Student: What are the two sequences?

Tutor: The target is the bacterial peptide chaperone PqqD: MPSIGEIRSPGASTDRMMSDLHLPRLGRGVRLKYDPVRQTQMLLRPEGALALNSSATVVLELCDGKRTVQEIIAELEAKYESTDIADDIRDLLASLAELGVVVYADR

The starting binder is a nanobody, numbered sequentially along its chain: QVQLVESGGGSVQAGGSLRLSCAASGVTGRLRRMGWFRQAPGKQREFVAAILVFFEFIYYADSVKGRFTITRDNAKNTMYLQMDSLKPEDTAVYYCNARIKGGGSSLPDYWGQGTQVTVSS

The two are predicted to dock like this:
């Protein structure tokens, strides 16, 4: 009965607490580029380009391989004056990792 | 309690357009993600498009990028999928999916019943 949306994949069985200690960085061949025609940041990867809004861009700018996910969450919760967005940040990072945009370095 | 109701499926000739809707009701927490998946006969369900609600981050499968557009009406908890330049390979049952804030990783995703999209040559 597994489906893509409901499958407990190997990555889905990983505790989010373990993910919080990872050090996300941009994946190989991935870079940010401003597109003046669209007036937005574009995420360039071998499979194609992905437009980013300002909020997603801020998260990716913190993915420097030197900040843990926990530190990224703390910094963004302070920026947005909210303690209710940790899971949203984890969802974004997980989605970007699934797309190959973000990879995790060892902690 | 959470119910997702899809609408807008149907039959169209290649090159045509359809717009799918997914209305979410019974949501007591905050929506984290809404998305579309599809399943063609004899194939596994595959990702189509999603919105991460707080960050307004939208992403698409490579096979639909540039042809499909996902949007959301915040006031109505309704998501849309505009499908342009449809191809026969887009024929599938399209499912709405949602993830709601709360309960950590043990909360299941919610799924609609699906709506059929058929694209003929």
């Amino acid at each position: 009965m597994p489906s893509i949306g409901e499958i407990r994949s190997p990555g889905a069985s990983t505790d989010r607490m373990m993910s919080d200690l990872h050090l996300p960085r941009l994946g190989r061949g991935v870079r940010l580029k401003y597109d003046p025609v669209r007036q937005t940041q574009m995420l360039l990867r071998p499979e194609g380009a992905l437009a980013l809004n300002s909020s997603a861009t801020v998260v990716l700018e913190l993915c420097d391989g030197k900040r843990t996910v926990q530190e990224i969450i703390a910094e963004l919760e302070a920026k947005y004056e909210s303690t209710d967005i940790a899971d949203d940040i984890r969802d974004l990072l997980a989605s970007l990792a699934e797309l190959g945009v973000v990879v995790y370095a060892d902690r | 309690q959470v119910q997702l109701v899809e609408s807008g499926g149907g039959s169209v000739q290649a090159g045509g357009s359809l717009r799918l809707s997914c209305a979410a009701s019974g949501v007591t927490g905050r929506l984290r993600r809404m998305g579309w998946f599809r399943q063609a006969p004899g194939k596994q369900r595959e990702f189509v498009a999603a919105i991460l609600v707080f960050f307004e981050f939208i992403y698409y499968a490579d096979s639909v990028k540039g042809r499909f557009t996902i949007t959301r009406d915040n006031a109505k908890n309704t998501m849309y999928l505009q499908m342009d330049s449809l191809k026969p390979e887009d024929t599938a049952v399209y499912y709405c999916n949602a993830r709601i804030k709360g309960g950590g990783s043990s909360l299941p995703d919610y799924w609609g019943q699906g709506t059929q999209v058929t694209v003929s040559s």

Student: And the site?

Tutor: It is mostly helical. The target's L50, L52, V59, I85, I89, L92 and L96 offer a hydrophobic surface, bordered by its acidic D84, D87, D88 and D91. The nanobody meets the former through CDR2 and the latter chiefly through CDR1. Every structure and outcome here is computed, and none is measured. Mutations are always in the binder, and each mutant is compared with the template, the best design so far.

Student: Take R30F/F54I/E56F. In CDR1, R30 forms salt bridges with the target's D84 and D88. In CDR2, F54 rests on target I85 and D88, and E56 grazes N53. What happens?

Tutor: The mutant underperforms badly in silico, with no reliable pose. Losing both a charge pairing and an aromatic contact is a plausible cause.

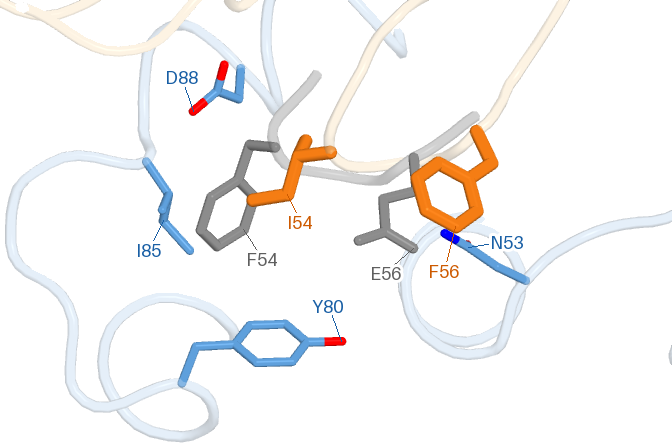
F54I and E56F near target N53, Y80, I85 and D88, with old side chains gray, new ones orange and target residues blue. The close-ups each come from a single predicted structure, whose polar contacts are dashed; a bond that most other predictions lack is treated as absent in the text.

Student: And F55V/Y59M/D109R? F55 lies against target S55, V59, D88, I89 and L92, Y59 hydrogen-bonds to target S95, and D109 in CDR3 has no lasting contact.

Tutor: This is computed to be strongly unfavorable, and its placement is uncertain. Valine is probably too short to fill the ring's space, though the other mutations may contribute.

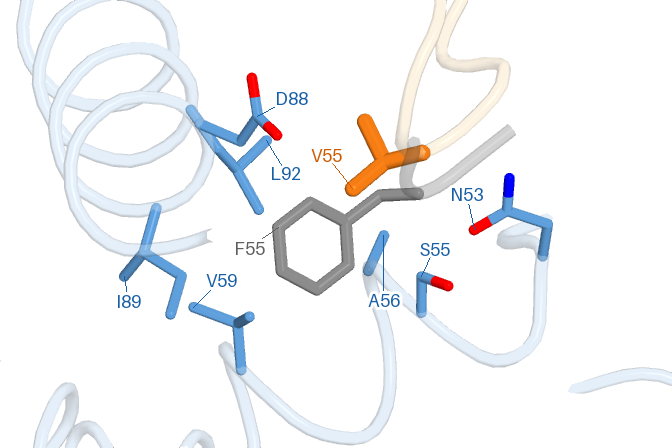
F55V with target N53, S55, V59, D88, I89 and L92.

Student: What about R33I/I58P/K101L? R33 has no stable partner, I58 brushes target L50, and K101 in CDR3 makes a salt bridge with target D84.

Tutor: It outperforms the starting design in silico and becomes the template. L101 still leans on target D84, I33 grazes D91, and P58 has no steady contact. The pose shifts, and the binder's F54 gains a backbone hydrogen bond to target N53 and packing against S55. Better seating of CDR2 may explain the gain, but no single mutation can take the credit.

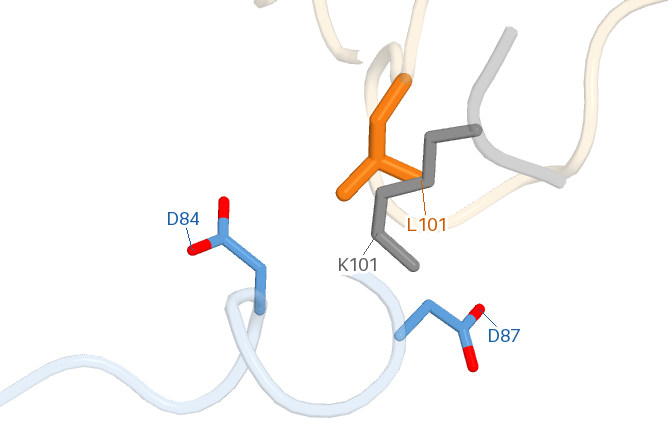
K101L beside target D84 and D87.

Student: L31I/G102L/L107N changes a CDR1 residue and two in CDR3, none in steady touch with the target. Does it matter?

Tutor: It is computed to be favorable, so all three join the template. N107 only skims target D87, while I31 and L102 make no lasting contact. The contacts don't explain the improvement.

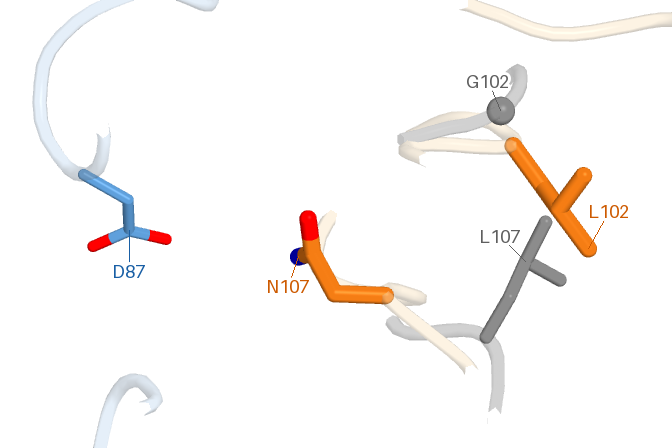
L107N and G102L, shown with target D87.

Student: How does R32A/L52R/F55Y fare? R32 now forms salt bridges with target D88 and D91 and hydrogen-bonds to the D87 backbone. Binder L52 sits on target D91 and L92, and F55 on the hydrophobic surface.

Tutor: It underperforms by a wide margin in silico, and no convincing pose emerges. Alanine cannot pair with the aspartates, and the new charge and hydroxyl may be costly to bury near target L92.

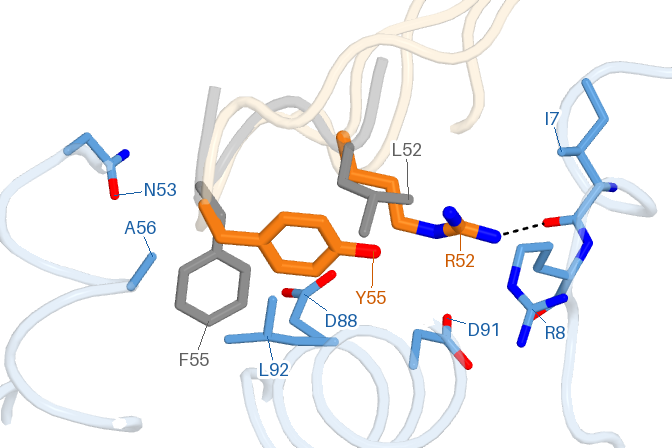
F55Y and L52R with target N53, A56, D88, D91 and L92.

Student: Consider R32K/F57V/R99I. R32 engages the target's aspartates, F57 in CDR2 covers target L50, L52, L92, L96 and L99, and R99 in CDR3 has no regular partner.

Tutor: The computed effect is very unfavorable. K32 makes a salt bridge only with target D87, and V57 reaches only L92. I99 picks up target I4, near the N-terminus, but that apparently cannot make up for the lost aromatic coverage and arginine contacts.

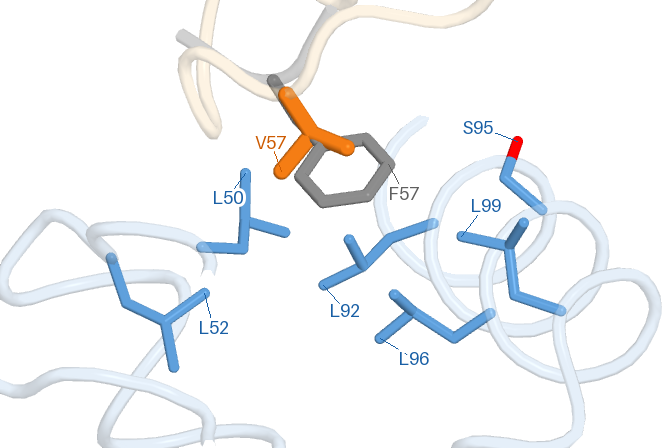
F57V facing target L50, L52, L92, L96 and L99.

Student: And R30D/L52T/R99L? R30 pairs with target D84 and D88, binder L52 meets target D91 and L92, and R99 is unpartnered.

Tutor: In silico it underperforms severely and cannot be placed with confidence. An aspartate at 30 would face like charges, and threonine offers less hydrophobic surface than leucine.

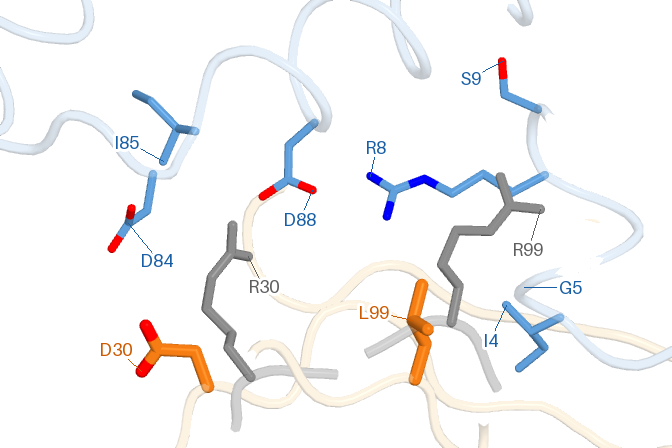
R99L and R30D with target I4, R8, D84, I85 and D88.

Student: What of I33V/G103P/S105G? In this template I33 touches target I4, while the two CDR3 residues have no steady contacts.

Tutor: It is computed to be about neutral, and the template stays. V33 just brushes target D91, and P103 and G105 remain out of contact. These positions seem to have some latitude.

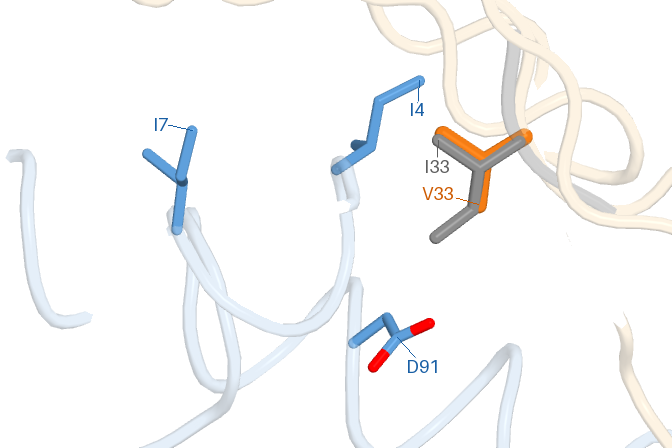
I33V near target I4, I7 and D91.

Student: Then F57L/L101K/S105G? F57 spans the target's leucines, L101 rests on target D84, and S105 has no partner.

Tutor: This one underperforms the template in silico. L57 only grazes target L50, L92 and L96, and the restored K101 packs on D84 without recovering its salt bridge. Thinner coverage of the leucines is a likely factor: hydrophobic character alone may not suffice at 57.

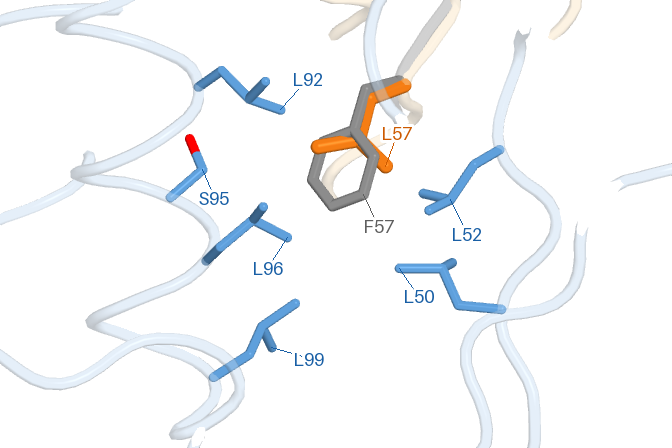
F57L opposite target L50, L52, L92, L96 and L99.

Student: How about L52G/L101F/N107F? Binder L52 contacts target D91 and L92, L101 contacts D84, and N107 skims D87.

Tutor: It is computed to be highly unfavorable. G52 and F107 have no stable contact, while F101 stays on target D84. New contacts appear with target S3 and I4, yet the design ranks far lower. Glycine probably leaves a gap over target L92 and loosens CDR2.

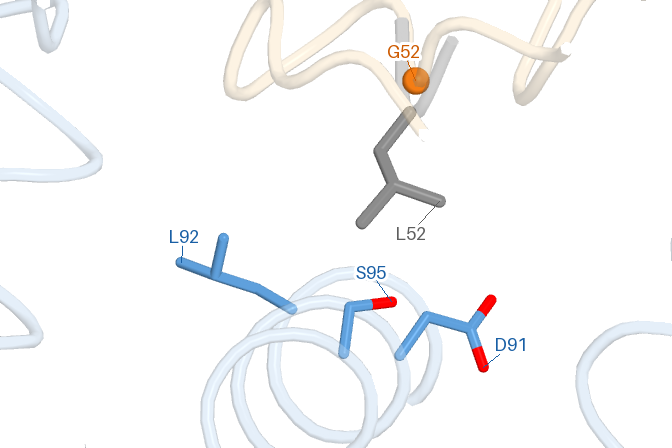
L52G with target D91, L92 and S95.

Student: Take R32H/F55Y/F57I. R32 bridges target D88 and D91, and the two phenylalanines share the hydrophobic surface around target L92.

Tutor: The mutant underperforms heavily in silico, with no trustworthy pose. Histidine is shorter than arginine and mostly neutral, tyrosine adds a polar group, and isoleucine lacks the ring's breadth. Any of these could be responsible.

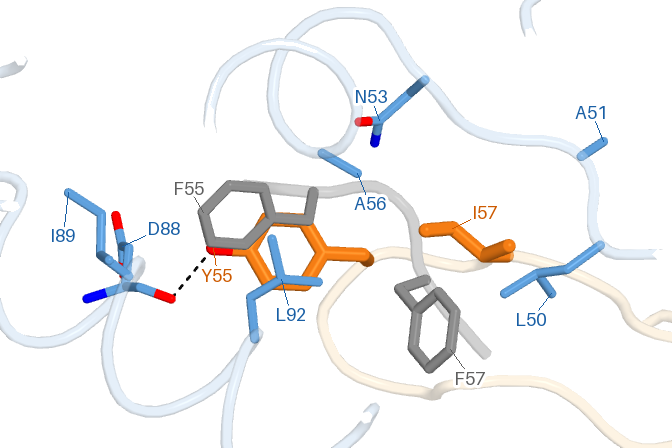
F55Y and F57I with target L50, N53, A56, D88, I89 and L92.

Student: And I33P/Y59F/L101S? I33 touches target I4, Y59 now only brushes I4 and S95, and L101 lies on target D84.

Tutor: The computed result is unfavorable. P33 keeps target I4, F59 meets R8, and S101 hydrogen-bonds to D84. The binder's R32 gains a salt bridge with target D87, but its F57 loses target L52. That lost packing, or strain from proline, may outweigh the new polar contacts.

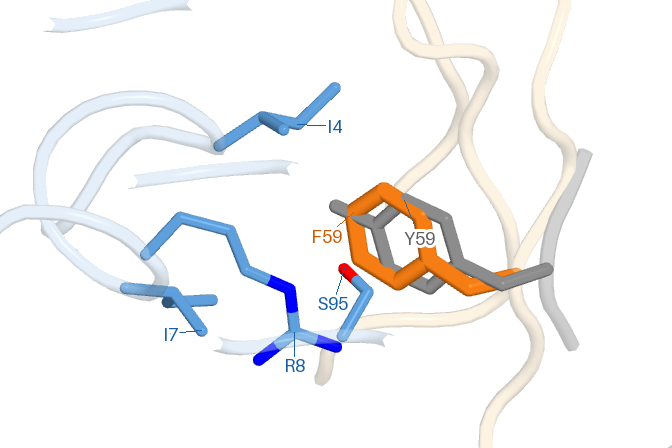
Y59F near target I4, I7, R8 and S95.

Student: What does I33Y/F54A/F57L do? I33 is on target I4, F54 on target S55, I85 and D88, and F57 on the leucines.

Tutor: It underperforms greatly in silico, and the pose moves. Y33 keeps target I4, but A54 lands on D91 and L92, and L57 on L50, L52, N53 and A56. The binder's R30 and R32 lose their hydrogen bonds to the target backbone and find other partners. The two rings may be what holds the nanobody in register.

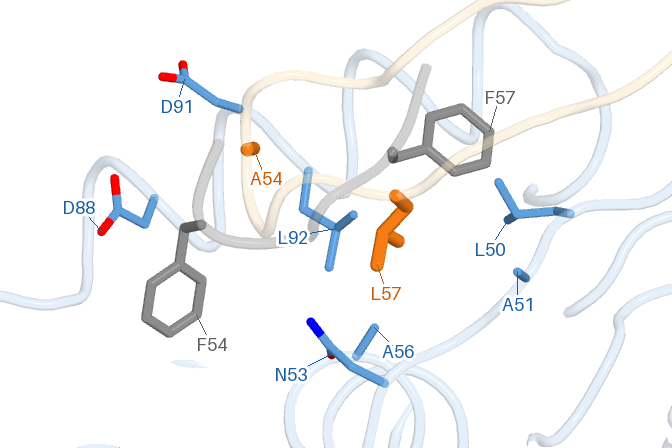
F57L and F54A with target L50, N53, A56, D88, D91 and L92.

Student: And F55N/F57Y/L101F? The phenylalanines cover target V59, I89 and the leucines, while L101 touches target D84.

Tutor: This is computed to be deeply unfavorable, with no dependable pose. Both CDR2 mutations bring polar groups to a greasy surface, where they would probably give up water without finding good partners.

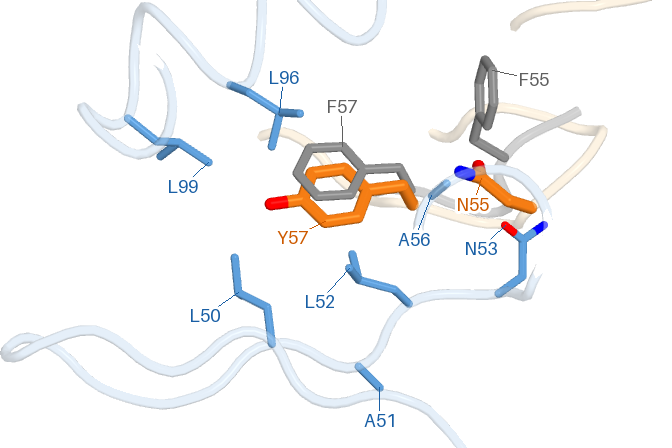
F55N and F57Y laid onto the template's pose, with target L50, L52, N53, A56, L96 and L99.

Student: What about A50S/F54I/F55R? A50 in CDR2 touches target I4. F54 and F55 both hydrogen-bond through their backbones to target N53, with their rings toward I85 and I89 respectively.

Tutor: It underperforms sharply in silico, and its position is unresolved. Although target D88 is close, arginine at 55 would have to occupy a largely nonpolar space. Losing the neighboring ring probably adds to the cost.

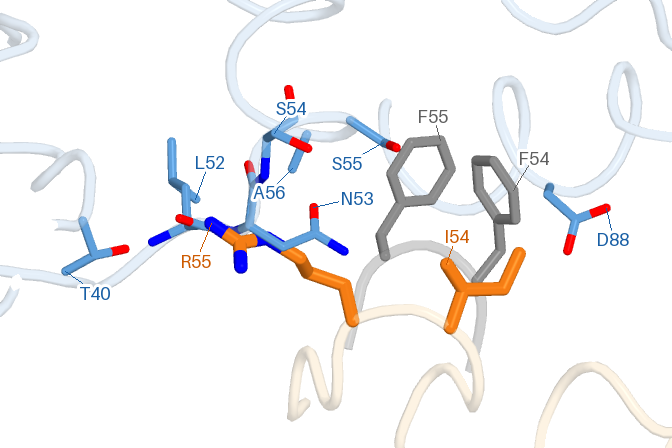
F55R and F54I laid onto the template's pose, with target L52, N53, S55, A56 and D88.

Student: How does R30N/F55L/E56K turn out? R30 pairs with target D84 and D88, F55 reaches target V59, I89 and L92, and E56 grazes N53.

Tutor: It is computed to be very unfavorable, again without a reliable pose. Leucine keeps the hydrophobicity but may not match the ring's shape, and asparagine cannot form R30's salt bridges.

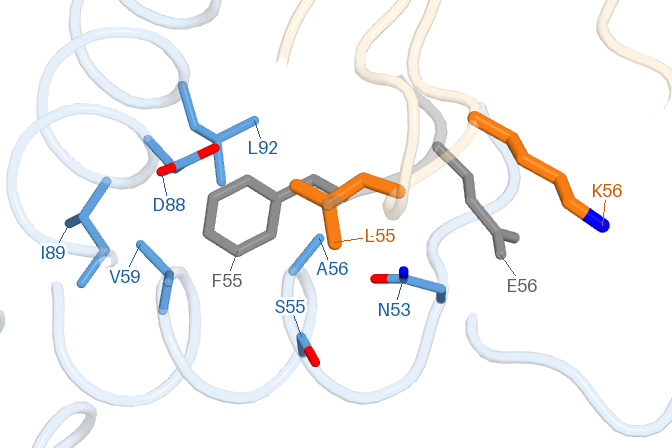
F55L and E56K laid onto the template's pose, with target N53, V59, D88, I89 and L92.

Student: And R32L/L52I/E56R? R32 engages target D87, D88 and D91, binder L52 sits on target D91 and L92, and E56 is at the rim by N53.

Tutor: In silico it underperforms by a long way, and no pose is convincing. Leucine at 32 would leave the aspartates without their partner, and an arginine at 56 apparently cannot stand in. The subtler change at 52 can't be judged separately.

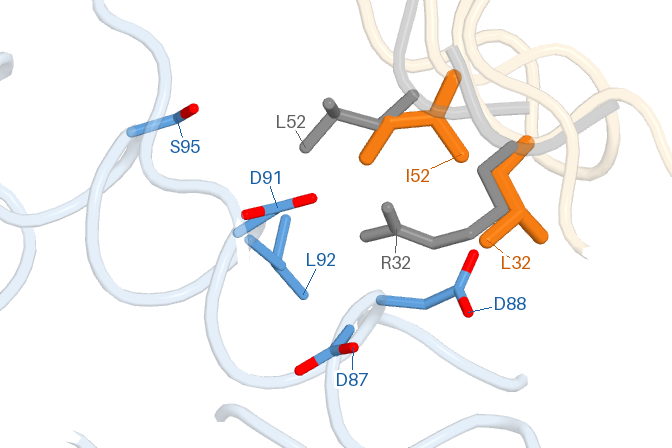
R32L and L52I laid onto the template's pose, with target D87, D88, D91 and L92.

Student: What happens with R30E/I33T/F54L? R30 pairs with target D84 and D88, I33 touches target I4, and F54 lies on S55, I85 and D88.

Tutor: The outcome is computed to be strongly unfavorable. E30 and T33 make no steady contact. L54 keeps target N53 and D88 but loses S55 and I85. The binder's R32 turns to target D84, abandoning D87 and D91, while its R99 takes up D91. Repulsion of the glutamate and weaker packing are both plausible causes.

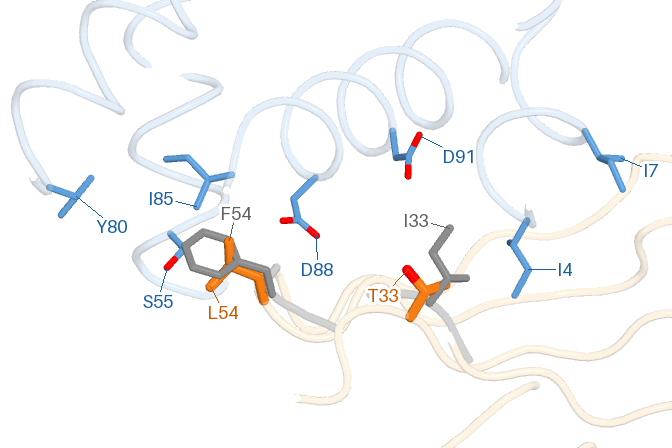
F54L and I33T with target I4, S55, Y80, I85, D88 and D91.

Student: Which design is best overall?

Tutor: The template carrying R33I/I58P/K101L and L31I/G102L/L107N. It far outperforms the start in silico, with a confidently predicted interface: QVQLVESGGGSVQAGGSLRLSCAASGVTGRIRIMGWFRQAPGKQREFVAAILVFFEFPYYADSVKGRFTITRDNAKNTMYLQMDSLKPEDTAVYYCNARILLGGSSNPDYWGQGTQVTVSS

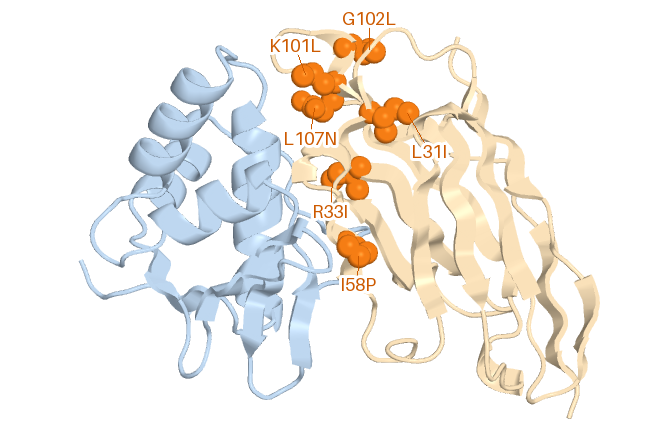
The final complex, with the target pale blue, the binder pale orange and side chains that differ from the start as orange spheres.

Student: So what does this target want from a binder?

Tutor: The predictions favor a hydrophobic CDR2 with positive charge beside it. That means phenylalanine at 54 against target S55 and I85, at 55 against V59, I89 and L92, and at 57 across the leucines. The backbone at 54 and 55 hydrogen-bonds to target N53, and binder L52 covers target D91 and L92. Arginines at 30 and 32 meet the acidic border formed by target D84, D87, D88 and D91.

Every mutant that alters these core positions underperforms in silico, though mutations always come in groups, so individual roles are inferred. The computed gains come from changes around that core, with binder I33 ending up on target I4 and L101 on D84. The predictions argue against shrinking the rings, adding polar groups over the hydrophobic surface, and replacing either arginine, whether with an acid, a neutral residue or, at 32, even lysine.